Engineer: The target is an MmpS family membrane protein from Streptomyces, possibly just one domain of it: MLDTGDDRADKESAVPTAAVTYEVLGEGTADITYRGDGDDDRADTVKNAELPWKKTVDVPLGTAPVISITLGEKGGEASCTLAVRGKHVQRSTASGAYGRSTCTTELSAPEPSAPTEETG

The starting binder is a nanobody of 119 residues: EVQLQESGGGLVQAGGSLRLSCAASGRTGGLALMGWFRQAPGKEREFVAEIMRSGGSTYYADSVKGRFTISRDNAKNTVYLQMNSLKPEDTAVYYCAAVAAGDPDFNYWGQGTQVTVSS

How does it sit?

Analyst: All structures and binding effects here are computed, not measured. Numbering runs sequentially along each chain, without an antibody scheme. The binder lies mainly against the target's strands. Its CDR2 meets a stretch including target D31, T33, R35 and S68, while CDR3 reaches Q90, T102 and T104 through E106. From CDR1, A32 touches target T104, and framework F47 rests against target R100.

Engineer: In the binder's CDR3, F106 only grazes target R100. What does F106->L do?

Analyst: It is predicted to destabilize the complex greatly, and no reliable pose emerges. So faint a contact hardly explains that. The aromatic ring may support the shape of CDR3.

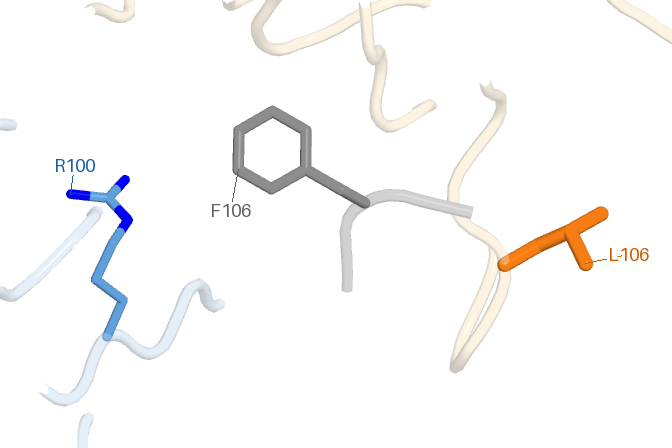
Close-up of F106->L by target R100, with the old side chain gray, the new one orange and target residues blue. Throughout, dashed lines are the polar contacts of just the one model drawn; a bond that most other predictions lack is treated as absent in the text.

Engineer: Binder Y59, in CDR2, hydrogen-bonds to target D31 and lies against D31 and T70. What about Y59->M?

Analyst: That design comes out far behind the start in the prediction, with its placement uncertain. Methionine is hydrophobic but has neither a flat ring nor a hydroxyl to offer the target's aspartate, and either loss could matter.

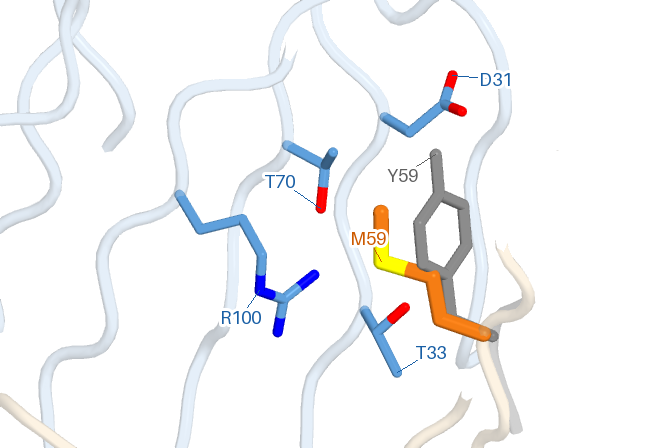
Y59->M with target D31, T33, T70 and R100.

Engineer: Binder M52, also in CDR2, nestles against target T33, Y34 and V66. How does M52->H fare?

Analyst: The prediction puts it far behind, without a dependable pose. A rigid, polar ring probably fits this patch less well than a flexible, nonpolar chain.

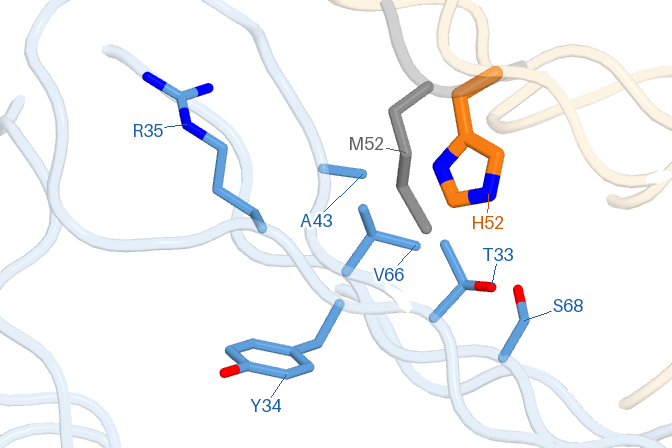
M52->H among target T33, Y34, V66 and their neighbors.

Engineer: Back at binder Y59, with its bond to target D31 and contact with T70, what happens with Y59->D?

Analyst: A large destabilization is predicted, and the binding geometry is unresolved. Aspartate would bring negative charge near target D31. Since neutral methionine also falls behind, losing tyrosine's ring and hydroxyl may be cost enough.

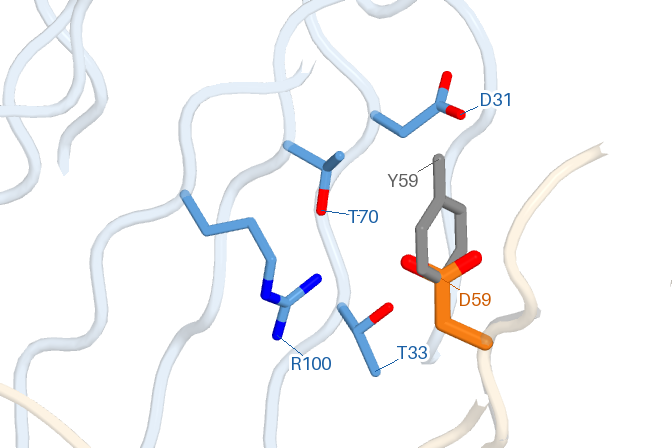
Y59->D with target D31, T33, T70 and R100.

Engineer: The backbone of binder G102, in CDR3, hydrogen-bonds to target Q90 and to the backbone of T104. And G102->I?

Analyst: It falls far behind in the prediction and finds no convincing pose. Backbone bonds require a close approach, which a branched side chain could obstruct.

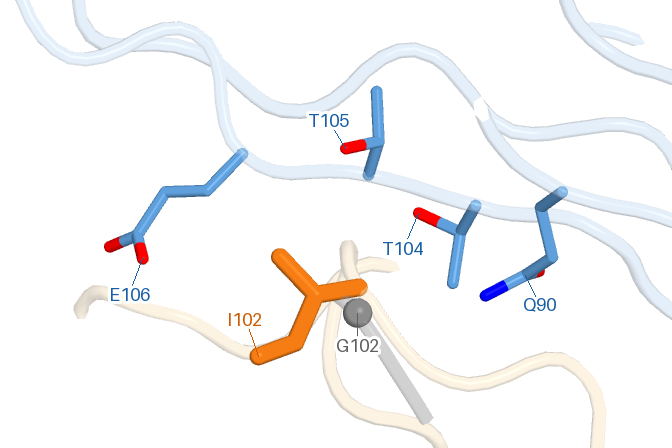
G102->I beside target Q90, T104, T105 and E106.

Engineer: What if binder F106, on the fringe of target R100, shrinks through F106->A?

Analyst: The complex is predicted to be much less stable, with no trustworthy arrangement. Neither leucine nor alanine replaces the ring, which fits a structural role within the binder, though the target contacts cannot establish one.

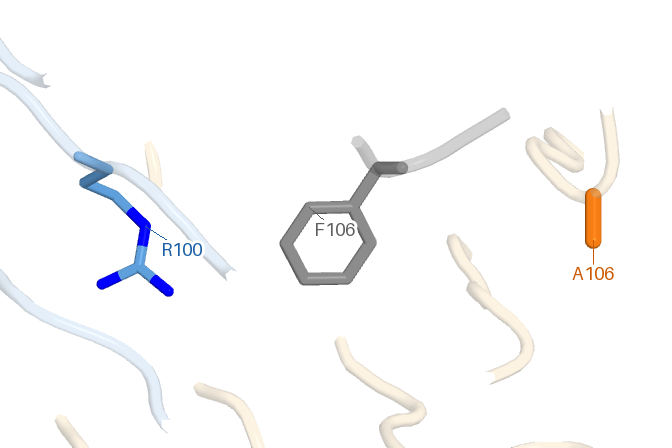
F106->A near target R100.

Engineer: How about M52->L, at the binder's contact with target T33, Y34 and V66?

Analyst: It comes out behind in the prediction, less severely than histidine, though its pose is also doubtful. Leucine keeps the nonpolar character but branches, so methionine's reach and flexibility probably count too.

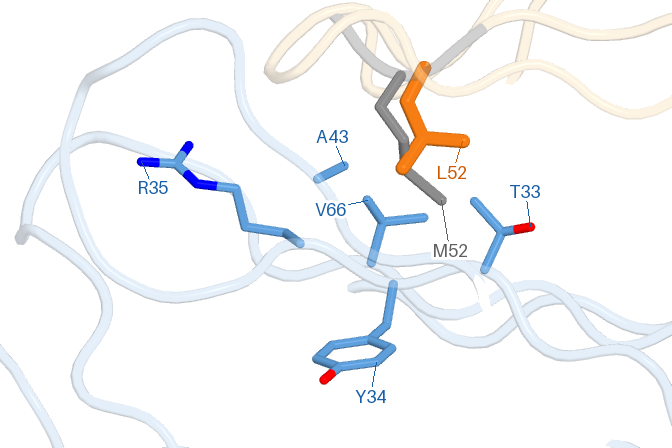
M52->L with target T33, Y34, R35, A43 and V66.

Engineer: Binder P104, in CDR3, leans on target Q90. What comes of P104->F?

Analyst: It is predicted to destabilize the complex sharply, leaving the binder without a clear placement. A large aromatic group may be too much for this polar spot.

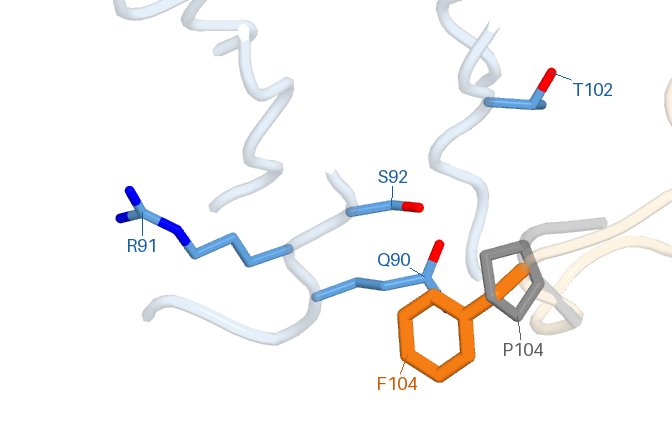
P104->F near target Q90, R91, S92 and T102.

Engineer: Binder E50, in CDR2, has a hydrogen bond to target S68 and a salt bridge with R100. What does E50->T give?

Analyst: A design far behind in the prediction, with no credible pose. Threonine is shorter and neutral, so it cannot form the salt bridge and may not reach the target's serine. The start remains the best design so far.

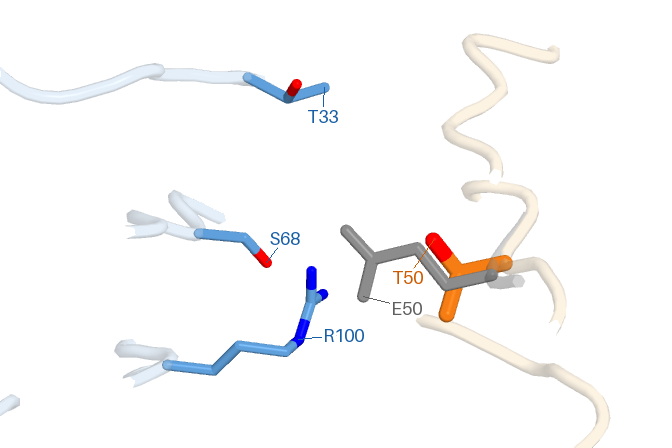
E50->T with target T33, S68 and R100.

Engineer: Returning to binder P104 and its contact with target Q90, what about P104->S?

Analyst: This is predicted to stabilize the complex, and it becomes the best design so far. Serine only brushes target Q90, S92 and T102, but neighboring binder D103 gains a backbone hydrogen bond to Q90. Replacing proline may let the loop settle, provided the replacement avoids phenylalanine's bulk.

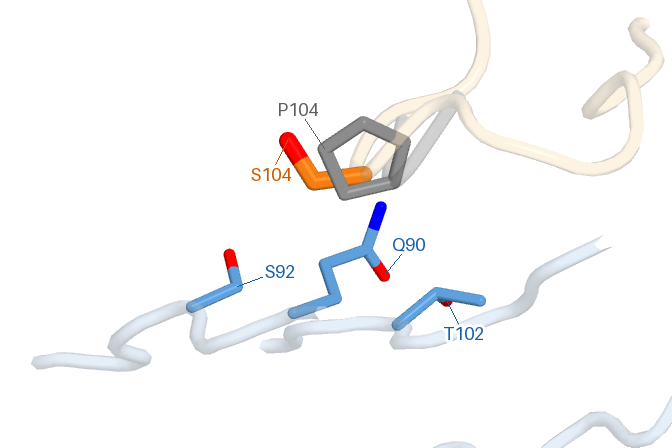
P104->S with target Q90, S92 and T102.

Engineer: With S104 carried forward, binder S57 in CDR2 hydrogen-bonds to target D44 and the backbone of Y34. How does S57->L compare?

Analyst: The prediction leaves it well behind the best design so far, and its pose is uncertain. Leucine's side chain can make neither bond and probably crowds a site suited to a small hydroxyl group.

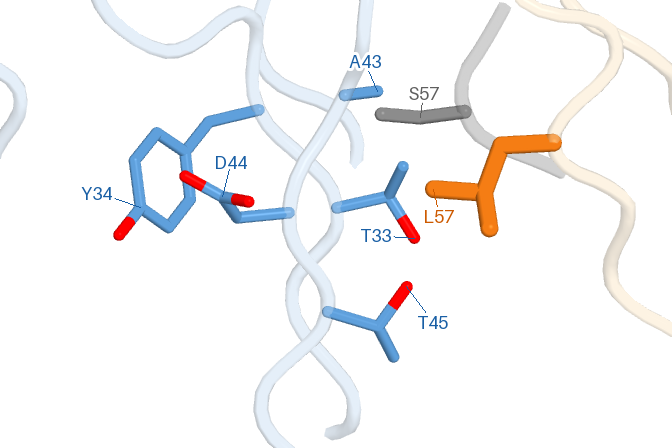
S57->L with target Y34, D44 and nearby residues.

Engineer: Binder S54, in CDR2, lies against target R35 and hydrogen-bonds to it. What is the effect of S54->D?

Analyst: It comes out far ahead in the prediction, making S104 with D54 the best design so far. Although one might expect pairing with target R35, the aspartate instead contacts T63 and hydrogen-bonds to the backbone of A64. Elsewhere, binder Y59 gains contact with target T33, and binder D62 forms a salt bridge with target K47. The new anchor may seat the whole CDR2 region better.

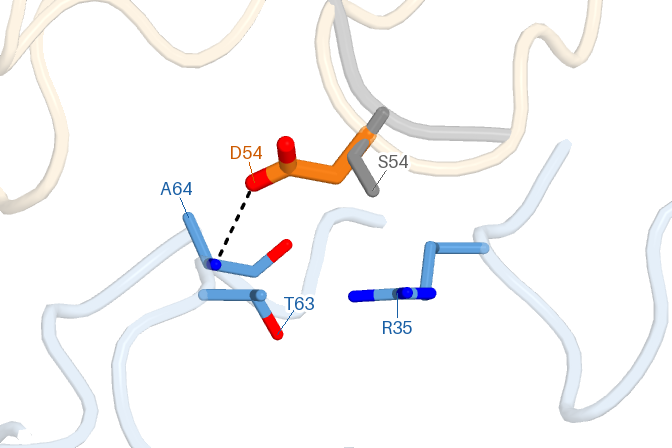
S54->D with target R35, T63 and A64.

Engineer: In that design, binder G55 in CDR2 lightly touches target R35, D39 and D41. What about G55->I?

Analyst: It is predicted to destabilize the complex. Isoleucine rests on target R35, and binder D54 gains a salt bridge with that arginine. However, binder S57 loses its bond to the target's Y34 backbone, binder T58 its backbone bond to target T45, and binder Y59 its contact with target T33. The added side chain seems to shift the loop, costing more than it gains.

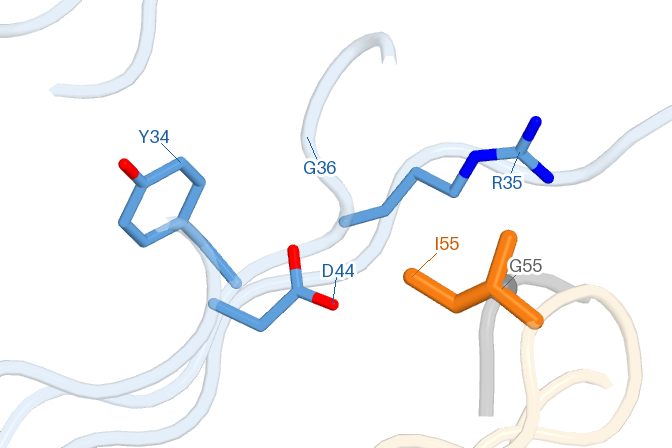
G55->I with target Y34, R35, G36 and D44.

Engineer: Next door, binder G56 just skims target D41. How does G56->K do?

Analyst: It trails the best design so far by a wide margin in the prediction, with no settled pose. Lysine near aspartate looks attractive, but this turn may need backbone angles that glycine adopts most easily.

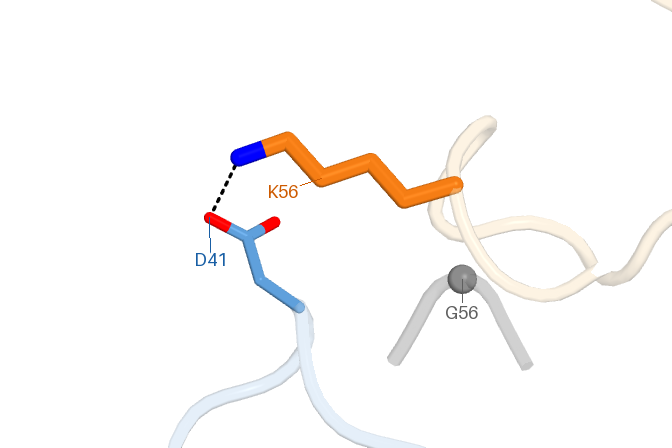
G56->K beside target D41.

Engineer: And G55->W, where the binder's glycine makes light contact with target R35, D39 and D41?

Analyst: A large loss of stability is predicted. Tryptophan lies against target R35, and binder S57 picks up contact with target A43. But binder D54 loses its hold on target T63 and A64, and S57 its bond to the target's Y34 backbone. The bulk probably displaces those anchors.

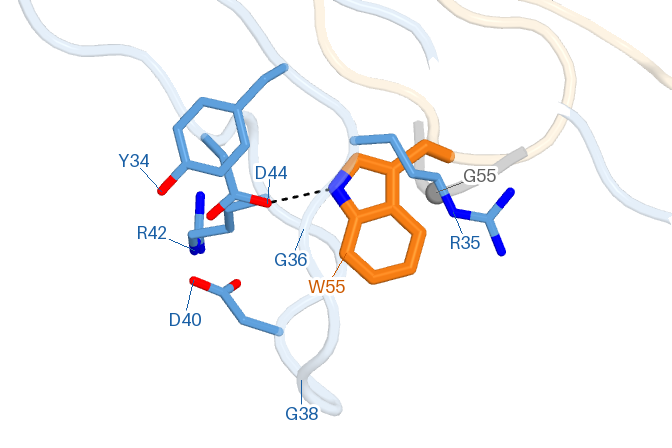
G55->W with target Y34, R35, R42, D44 and surrounding residues.

Engineer: Binder D54 touches target T63 and bonds to the backbone of A64. What follows from D54->L?

Analyst: The design comes out far behind in the prediction. Leucine contacts target R35 and T63, but its side chain cannot hydrogen-bond to A64. Binder Y59's contact with target T33 and binder D62's salt bridge with target K47 also disappear. Both arrive with aspartate and leave with it, suggesting that its polar anchor helps position the wider interface.

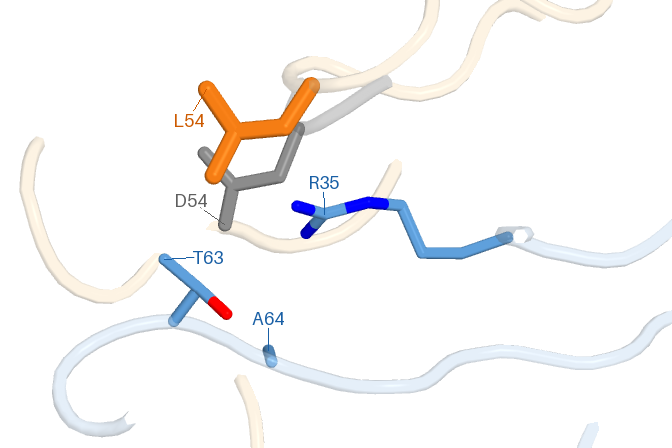
D54->L with target R35, T63 and A64.

Engineer: What does G55->L do at the binder glycine bordering target R35, D39 and D41?

Analyst: It is predicted to destabilize the complex heavily. Leucine reaches target R35, R42 and A43, and binder L33 gains contact with target V66. Yet binder D54, S57 and T58 lose their hydrogen bonds to target A64, Y34 and T45, respectively. Each bulky replacement here breaks the S57 bond, so glycine likely lets the loop lie close.

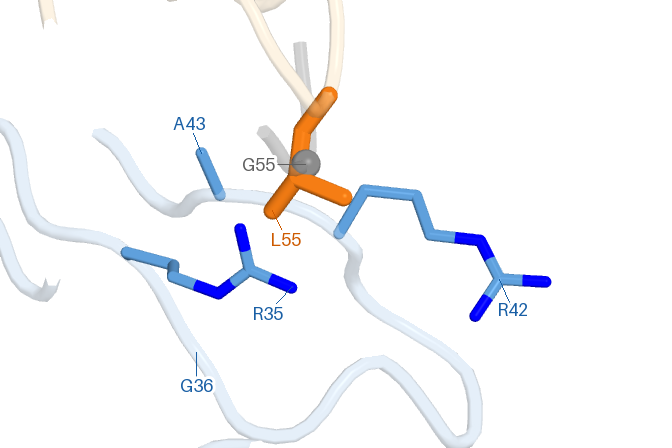
G55->L with target R35, G36, R42 and A43.

Engineer: Binder G102 still bonds through its backbone to target Q90 and T104. What about G102->L?

Analyst: The prediction places it far behind the best design so far. Leucine only grazes target Q90 and E106, and both backbone bonds are gone. Across the interface, binder S57, Y59 and D62 lose interactions with target Y34, T33 and K47, respectively. As with isoleucine, the side chain probably prevents a close approach, and here the disturbance appears to spread.

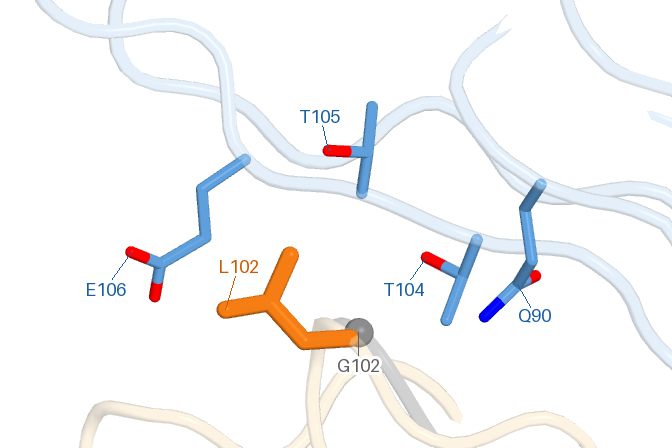
G102->L with target Q90, T104, T105 and E106.

Engineer: Which design is best overall?

Analyst: The one carrying P104->S and S54->D, which comes out far ahead of the start, with a confidently predicted interface: EVQLQESGGGLVQAGGSLRLSCAASGRTGGLALMGWFRQAPGKEREFVAEIMRDGGSTYYADSVKGRFTISRDNAKNTVYLQMNSLKPEDTAVYYCAAVAAGDSDFNYWGQGTQVTVSS

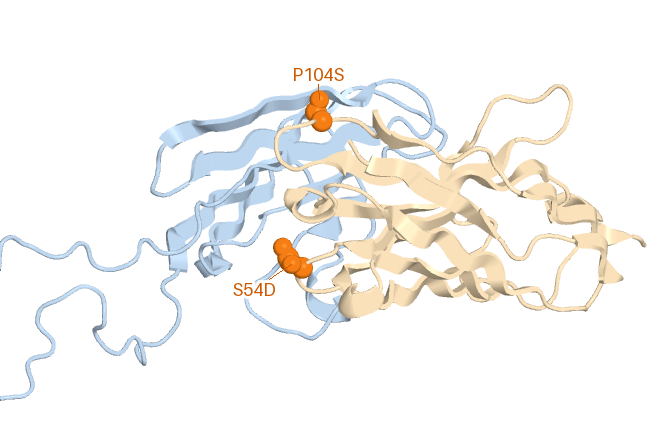
The whole final complex, with the target pale blue, the binder pale orange and the side chains that differ from the start as orange spheres.

Engineer: What does this target want from a binder?

Analyst: The predictions favor a close-fitting CDR2 with well-placed polar groups. That means binder glutamate at 50 for target S68 and R100, aspartate at 54 for the A64 backbone, and serine at 57 for D44 and the Y34 backbone. Flexible methionine at binder 52 covers target Y34 and V66, while tyrosine at 59 supplies a ring and a hydrogen bond to target D31. Binder T58 and D62 add links to target T45 and K47, though neither is varied here.

In CDR3, they favor glycine at binder 102 for backbone bonding to target Q90 and T104, a small serine at 104, and phenylalanine at 106 despite its faint target contact. They disfavor large side chains at binder 55, 56, 102 and 104, and hydrophobic replacements for the polar anchors at 54 and 57. On this surface, extra packing is not expected to pay when it costs hydrogen bonds involving the backbone.